Antibody variants against a fungal prefoldin beta-like protein

A lone tyrosine supplies the only aromatic ring in this site on a fungal prefoldin beta-like protein, a largely helical surface that mixes nonpolar and charged residues. All structures and binding changes described here are computed predictions, not laboratory observations.

The target sequence is: MSSSSGSSSAASKRPSDQELTQTYNTMKSELNSLAQKIGELETEADEHTLVVDTITPLDSDRKCFRLVGGVLVERTVKEVLPALKTNQEGIRNVTMQLVQKYKGKEDEFLAFQKKYNIQVKQ

The starting binder, an antibody Fv, is: VH: EVQLVQSGAEVKKPGSSVKVSCKASGGMFLLSAISWVRQAPGQGLEWMGGINPYRRTTNYAQKFQGRVTITADESTSTAYMELSSLRSEDTAVYYCARLNGLLPELVLNSWGQGTLVTVSS VL: NFMLTQPHSVSESPGKTVTISCTRSSGNIGHNGVYWYQQRPGSAPTTVIYRNNKRSSGVPDRFSGSIDSSSNSASLTISGLKTEDEADYYCQSTDNSRRLLVFGGGTKLTVL

Predicted starting complex, target first:
Amino acid sequence: MSSSSGSSSAASKRPSDQELTQTYNTMKSELNSLAQKIGELETEADEHTLVVDTITPLDSDRKCFRLVGGVLVERTVKEVLPALKTNQEGIRNVTMQLVQKYKGKEDEFLAFQKKYNIQVKQ
Amino acid sequence: EVQLVQSGAEVKKPGSSVKVSCKASGGMFLLSAISWVRQAPGQGLEWMGGINPYRRTTNYAQKFQGRVTITADESTSTAYMELSSLRSEDTAVYYCARLNGLLPELVLNSWGQGTLVTVSS
Amino acid sequence: NFMLTQPHSVSESPGKTVTISCTRSSGNIGHNGVYWYQQRPGSAPTTVIYRNNKRSSGVPDRFSGSIDSSSNSASLTISGLKTEDEADYYCQSTDNSRRLLVFGGGTKLTVL
Repeated sequence: MSSSSGSSSAASKRPSDQELTQTYNTMKSELNSLAQKIGELETEADEHTLVVDTITPLDSDRKCFRLVGGVLVERTVKEVLPALKTNQEGIRNVTMQLVQKYKGKEDEFLAFQKKYNIQVKQ
Repeated sequence: EVQLVQSGAEVKKPGSSVKVSCKASGGMFLLSAISWVRQAPGQGLEWMGGINPYRRTTNYAQKFQGRVTITADESTSTAYMELSSLRSEDTAVYYCARLNGLLPELVLNSWGQGTLVTVSS
Repeated sequence: NFMLTQPHSVSESPGKTVTISCTRSSGNIGHNGVYWYQQRPGSAPTTVIYRNNKRSSGVPDRFSGSIDSSSNSASLTISGLKTEDEADYYCQSTDNSRRLLVFGGGTKLTVL
């Protein structure tokens, strides 16, 4: 990433261009990592939602299969559905927590860019 | 509140290209896929393709494969759609939109205001 | 490769109920989520229903979405119809891979 566009904050000692670039890249890497984790969890949550929506109207004694420790185990809808709903809720709760963390980190990144007048050349 | 603001209307000649921009504000650019949807006069909505910025994946409708290029610039929170080899049939309003919404913060779809592209000889 | 088929137009009187159908040609209609968009003339679309049956924020509860697996169709139902409901309505879903989006042809709702 390039150095700042030539404007400096007047109030405090400015870090070197190398230090600013390193901080910029670190913050950007953190945001990208969080976004990737959130996307993976969102995909997993959607898959749980689709399964839950598919089996909820089925008879509670209807047979289905669940993978347990690499072994396919016969279960019923009554046995599987509560666990799927609990997993779905857990995934969504963690995802929402990560989204809040992302928002906080994004605010820090934008404030950093504004404080040091950082532009990325294209 | 996430807003999508598109570039202004364009008039183009057949055979040329157009590139429409879509700037996201209010944050969260990396967390949403951006789709491009067009609407010819008096016609319905037609999905052209979309980009997922955090996965850097792009998908195109078969009809537009080879003519459309969708890109994103994370540093400016801007998505772009470029359509080449323009014909009069490409005259339409082009929308960008966030069309994924599994999370409460992301279920509120955002549509850009639309960009009229007129292709005339 | 699939299509979403909607009636070209529907009409109904204020206060009544209208249902707009959306039939999927292949694959299961509800598995990938069905979205419904409202578009008034000269305006960008807005989302009224997401993921089959969930209302977007600010959408009145007289709007509802449903799935009928036996006919492989989705429905948008608007009860207590008002003149401001006059608009074009589009359904939308994805292919099995969730990479490609498909819109229905749209339905013009007229409130007489």

Binder residues carry H: for the heavy chain or L: for the light chain, and target residues have no prefix. Numbering is sequential along each chain. Each trial modifies the parent, the best design so far.

In the starting design, H:Tyr54 of CDR-H2 rests against Ala35 and Gly39. What does H:Y54H do? Computed binding goes up, and the variant becomes the parent. The histidine contacts Ala35, Ile38 and Glu42 and hydrogen-bonds to Glu42, which H:Arg55 now also touches. A compact polar ring may fit well beside this carboxylate.

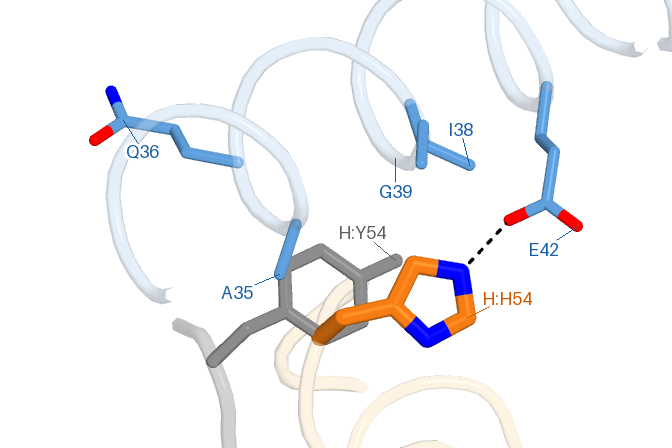
H:Y54H is shown near Ala35, Ile38 and Glu42, with the old side chain gray, the new one orange and target residues blue. Dashes in these pictures mark polar contacts in a single prediction; the text goes by what most predictions agree on, which may be fewer bonds.

H:Arg55 forms salt bridges with Glu42 and Asp46, H:Glu105 in CDR-H3 grazes Arg92 and Met96, and L:Arg98 in CDR-L3 brushes Asp46, Thr49 and Asp53. How does H:R55L/H:E105D/L:R98P fare? It scores below the parent. The leucine meets only Gly39, the aspartate grazes Met96, and the proline makes no lasting contact, although L:Arg99 now pairs with Asp46. Losing the H:Arg55 salt bridges is a plausible cause, but this trial cannot isolate it.

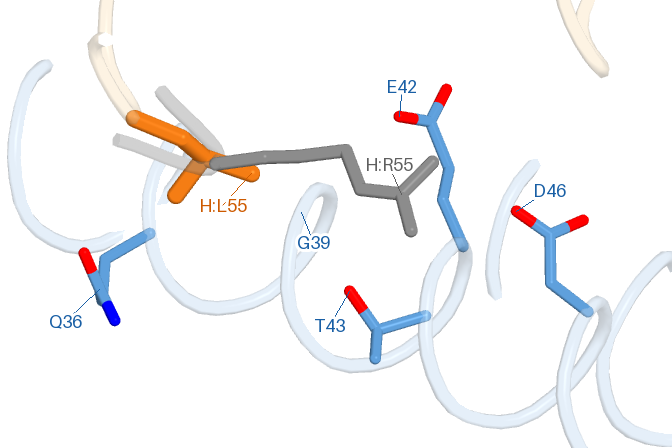
H:R55L is shown with Gly39, Glu42 and Asp46.

H:His54 bonds to Glu42, while in CDR-H3, H:Leu103 touches Val99 and H:Val107 has no consistent target partner. What follows from H:H54F/H:L103T/H:V107G? The predicted loss is large. The variant cannot be placed reliably on the target, so no contacts are available to divide the blame.

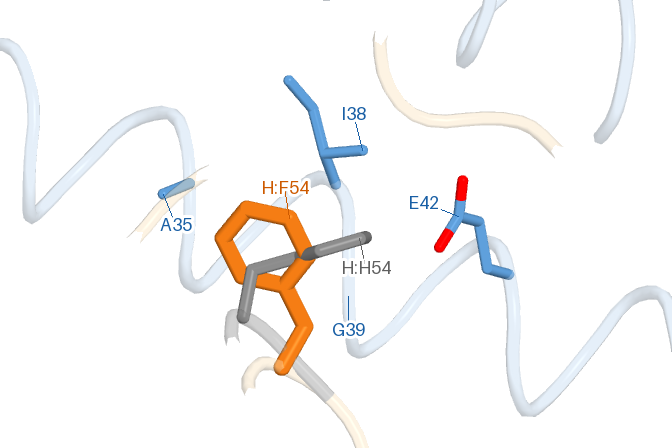
H:H54F is shown with Ala35, Ile38 and Glu42.

H:Leu30 in CDR-H1 lies against Ala35 and Tyr102, H:Leu102 in CDR-H3 meets Glu42, and L:Arg98 only skims the target. What comes of H:L30M/H:L102Q/L:R98H? It is superior by the score, and all three changes are carried forward. The methionine touches the same partners more lightly, the glutamine stays against Glu42, and the histidine settles on Asp46, while H:Arg55 loses its salt bridge to Glu42. Glutamine may suit these acidic surroundings better than leucine, though no single change can take the credit.

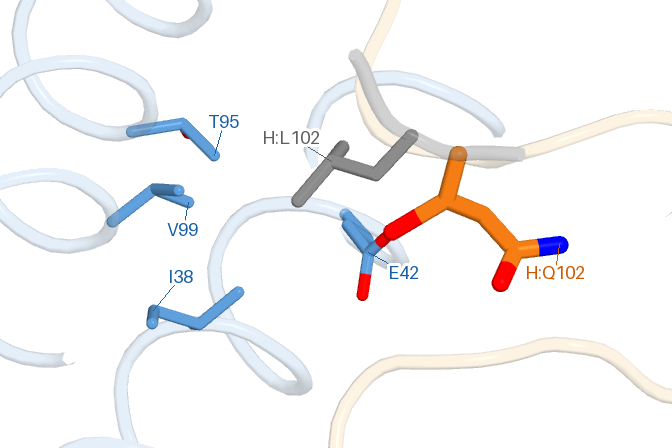
H:L102Q is shown with Ile38, Glu42, Thr95 and Val99.

H:Gly27 in CDR-H1 just reaches Glu106, H:Gln102 contacts Glu42, and L:His98 contacts Asp46. Where does H:G27Y/H:Q102Y/L:H98N rank? It scores far below the parent. No dependable arrangement of the complex emerges. Two added rings might crowd the interface, but that is conjecture.

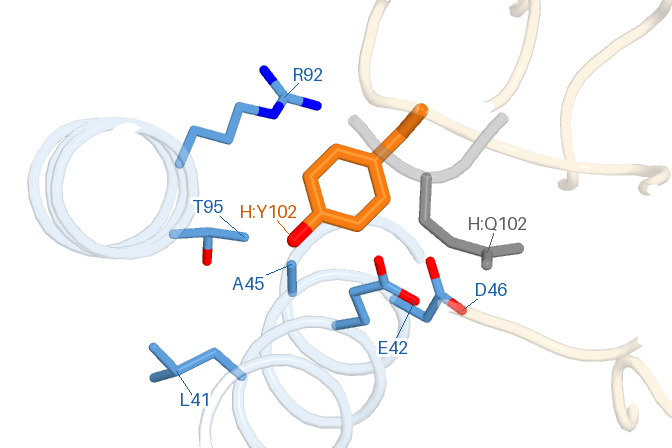
H:Q102Y is shown with Glu42, Asp46, Arg92 and Thr95.

L:Arg99 in CDR-L3 has no sustained contact with the target. What is the effect of L:R99Y? Computed binding goes down. The tyrosine finds no steady partner either, so the contacts do not explain the loss.

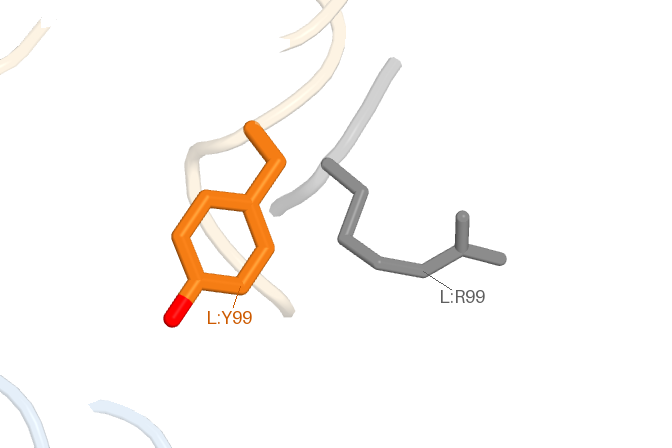
L:R99Y is shown with no target residue close enough to draw.

H:His54 sits against Ala35 and Ile38 and hydrogen-bonds to Glu42. How does the reversal H:H54Y compare? It is inferior by the score. Tyrosine keeps those interactions here, including the hydrogen bond, and adds packing against Gly39 and Glu42. The bond alone therefore cannot explain the preference for histidine, which may reflect ring size or geometry.

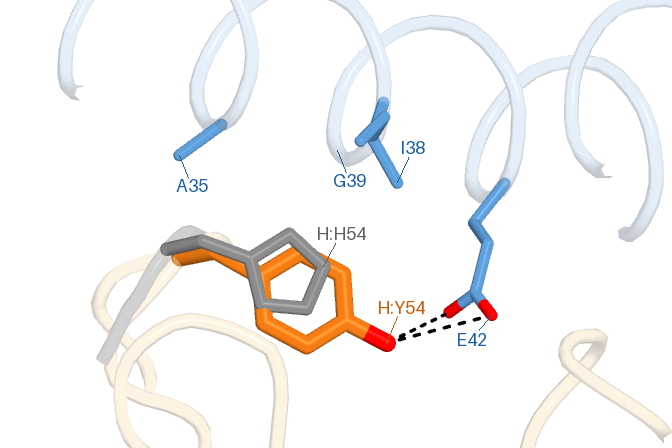
H:H54Y is shown with Ala35, Ile38, Gly39 and Glu42.

L:Asn96 in CDR-L3 touches Leu50. What does L:N96L bring? The result is a predicted gain, and this variant is the new parent. Leucine spreads across Asp46, Thr49 and Leu50, while L:His98 gives up its packing against Asp46. A nonpolar side chain probably covers Leu50 and the methyl group of Thr49 better than an amide does.

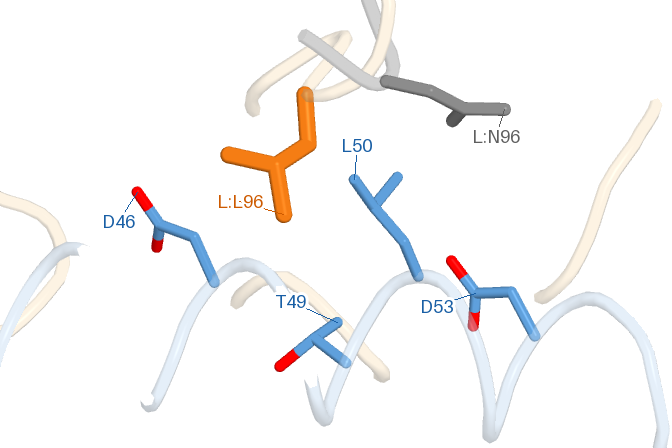
L:N96L is shown with Asp46, Thr49 and Leu50.

H:Leu103 now lies against Ile38 and Glu42. What happens with H:L103F? Computed binding is about level, and the parent stays. The ring lies instead on Thr95, Met96 and Val99. Meanwhile H:Arg55 leaves Gly39, H:Pro104 leaves Met96, and H:Gln102 loses a hydrogen bond to Asp46, so new and lost contacts may cancel.

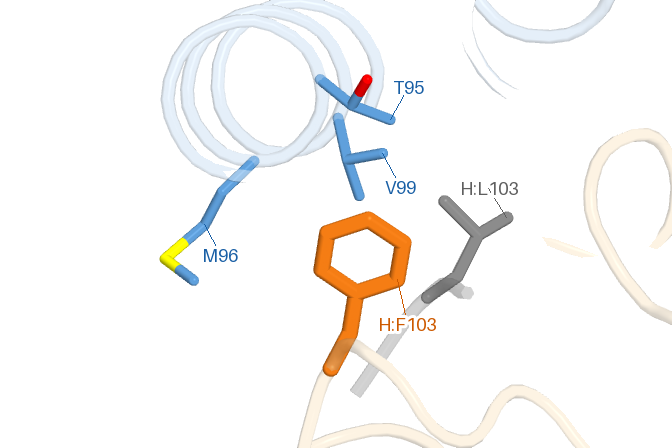
H:L103F is shown with Thr95, Met96 and Val99, the old binder laid onto the new pose.

L:Asn28 in CDR-L1 hydrogen-bonds to the backbone of Asp53. How does L:N28Q score? It roughly ties with the parent and is not kept. The longer amide rests on Thr56 instead, apparently an even exchange.

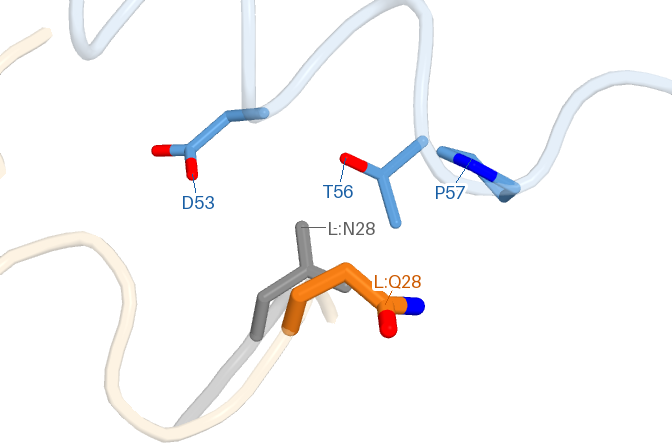
L:N28Q is shown with Asp53, Thr56 and Pro57.

H:Leu31 in CDR-H1 contacts Ala35, Ile38, Val99 and Tyr102. What results from H:L31K? Computed binding drops sharply. The variant has no trustworthy placement, but the parent suggests a reason: lysine would bring a charge into a hydrophobic patch, where shedding its water is costly.

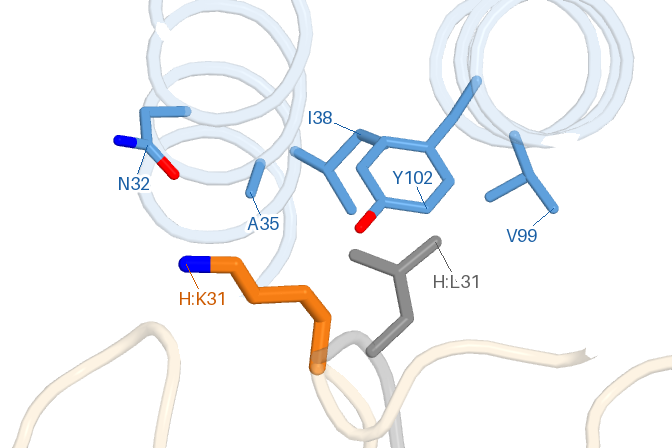
H:L31K is shown with Ala35, Ile38, Val99 and Tyr102, the variant laid onto the parent's pose.

H:Met28 in CDR-H1 lies along Tyr102 and Lys103, its backbone hydrogen-bonded to Glu106. How does H:M28D turn out? It is far inferior by the score. Aspartate forms a salt bridge with Lys103, but the Tyr102 and Glu106 contacts vanish, the binder shifts, and H:Gln102 loses its bond to Asp46. An ion pair seems a poor substitute for methionine's packing on the aromatic ring.

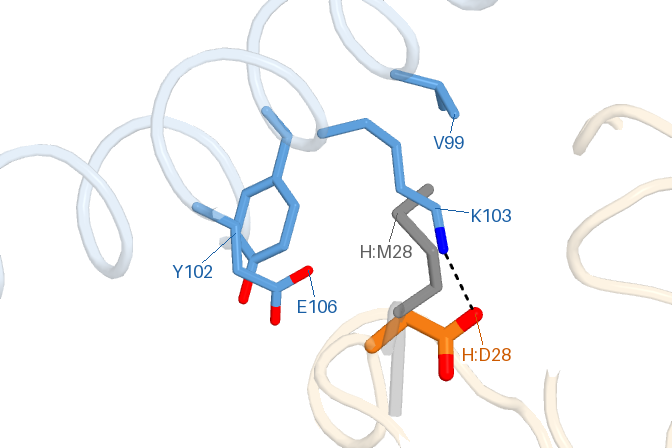
H:M28D is shown with Tyr102, Lys103 and Glu106.

H:Met30 grazes Tyr102, H:Gln102 touches Glu42 and bonds to Asp46, and L:His31 in CDR-L1 bonds to Asp53 while resting on it and Thr56. What does H:M30Y/H:Q102M/L:H31K yield? It gives a predicted loss. The tyrosine meets Ala35, the methionine Glu42 and the lysine Asp53, but both hydrogen bonds disappear and H:Pro104 leaves Met96. The missing bonds may contribute, as may the new lysine's closeness to the like-charged Lys85.

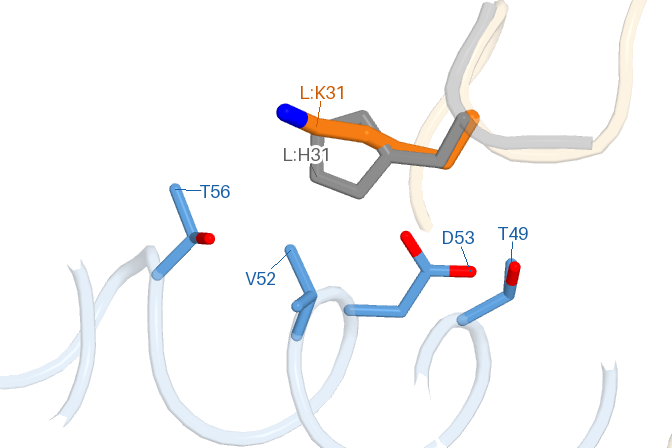
L:H31K is shown with Val52, Asp53 and Thr56.

H:His54 bonds to Glu42, H:Leu103 contacts Ile38 and Glu42, and L:His31 engages Asp53 and Thr56. Where does H:H54Y/H:L103I/L:H31S land? It scores below the parent. Tyrosine and serine preserve the hydrogen bonds, but serine lacks histidine's packing, isoleucine moves to Val99, and H:Gln102 releases Asp46. H:H54Y was unfavorable alone, so it probably accounts for some of the loss.

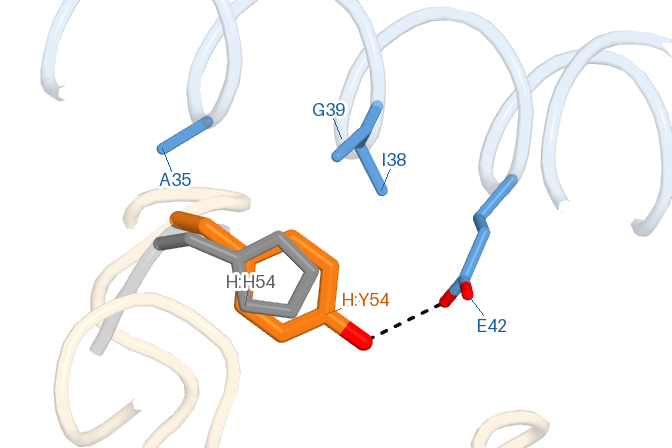
H:H54Y is shown beside Ala35, Ile38, Gly39 and Glu42.

H:Arg55 runs along Gly39 and Glu42, hydrogen-bonds to Thr43 and forms a salt bridge with Asp46. What does H:R55L do alone? Computed binding falls. Leucine retains only the Gly39 contact, suggesting that arginine's reach and positive charge both suit this acidic stretch.

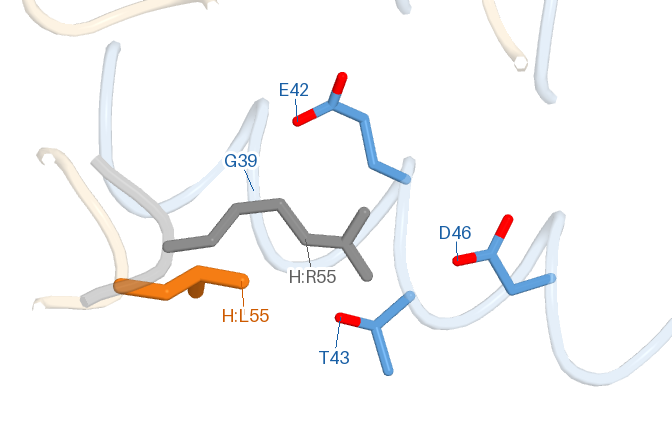
H:R55L is shown with Gly39, Glu42, Thr43 and Asp46.

H:Arg55 and H:Gln102 both engage Glu42 and Asp46, while H:Glu105 brushes Val99 and Gln100. How does H:R55H/H:Q102N/H:E105I perform? A large predicted loss follows, and the binder's position is too uncertain to read contacts from. Shorter side chains at H:55 and H:102 might fail to reach Asp46, though the isoleucine could also matter.

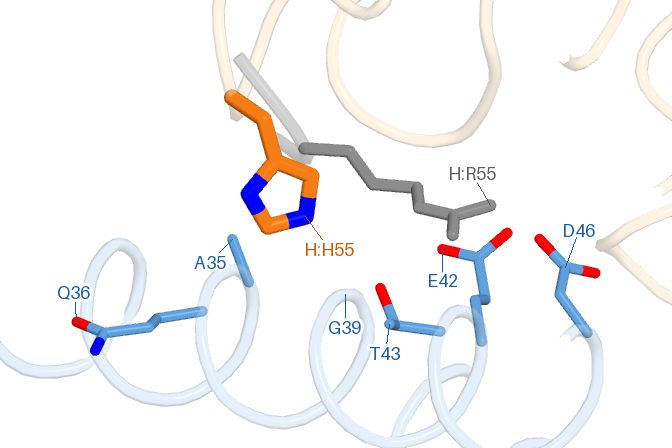
H:R55H is shown with Glu42, Thr43 and Asp46, the variant laid onto the parent's pose.

H:His54 still touches Ala35 and Ile38 and bonds to Glu42. What does H:H54F do by itself? It scores far below the parent. Phenylalanine lies against Asn32, Ala35 and Gln36, with no bond to Glu42. H:Leu103 gains Met96, but H:Met28 loses Tyr102, and H:Arg55 loses both its Glu42 packing and its Asp46 salt bridge. A polar group on this ring, which histidine and tyrosine both offer, may help hold neighboring contacts in register.

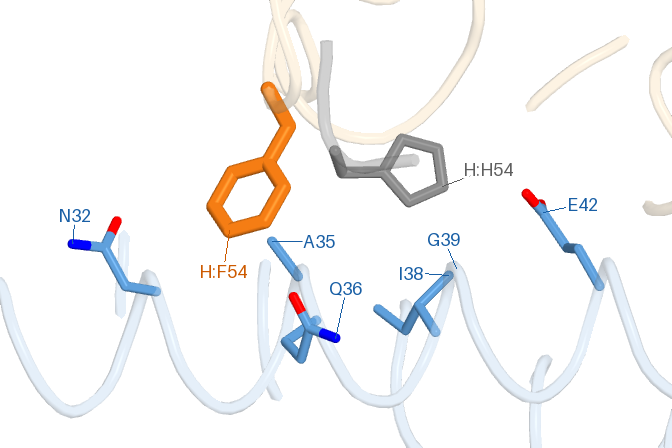
H:H54F is shown with Asn32, Ala35, Gln36 and Glu42.

The best design overall carries H:L30M/H:Y54H/H:L102Q/L:N96L/L:R98H. It scores far above the start, and its interface is predicted with moderate confidence.

Its sequence is: VH: EVQLVQSGAEVKKPGSSVKVSCKASGGMFMLSAISWVRQAPGQGLEWMGGINPHRRTTNYAQKFQGRVTITADESTSTAYMELSSLRSEDTAVYYCARLNGQLPELVLNSWGQGTLVTVSS VL: NFMLTQPHSVSESPGKTVTISCTRSSGNIGHNGVYWYQQRPGSAPTTVIYRNNKRSSGVPDRFSGSIDSSSNSASLTISGLKTEDEADYYCQSTDLSHRLLVFGGGTKLTVL

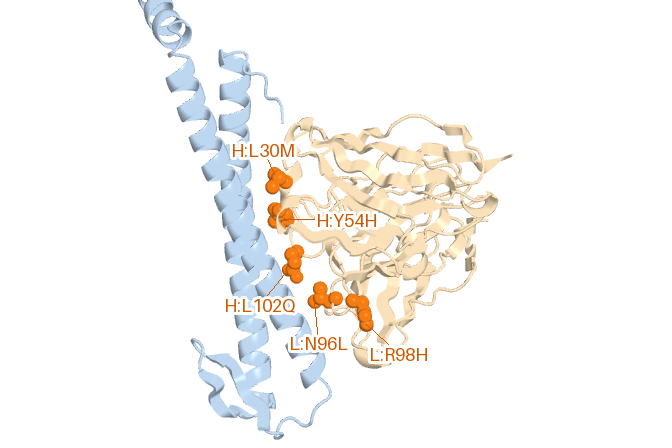
The whole final complex is shown with the target pale blue, the binder pale orange and side chains that differ from the start as orange spheres.

The predictions favor nonpolar side chains on the target's nonpolar patches: leucine at H:31 among Ala35, Ile38, Val99 and Tyr102, methionine at H:28 along Tyr102, and leucine at L:96 over Thr49 and Leu50. Around Glu42 and Asp46 they favor hydrogen-bond donors and positive charge, with histidine at H:54 and arginine at H:55. Glutamine at H:102 and histidine at L:31, the latter facing Asp53, fit the same pattern, though both positions were varied only alongside others.

Phenylalanine at H:103 and glutamine at L:28 are tolerated without a predicted gain. The changes the predictions disfavor are lysine at H:31, aspartate at H:28, leucine at H:55, tyrosine or especially phenylalanine at H:54 and, for reasons the contacts do not reveal, tyrosine at L:99.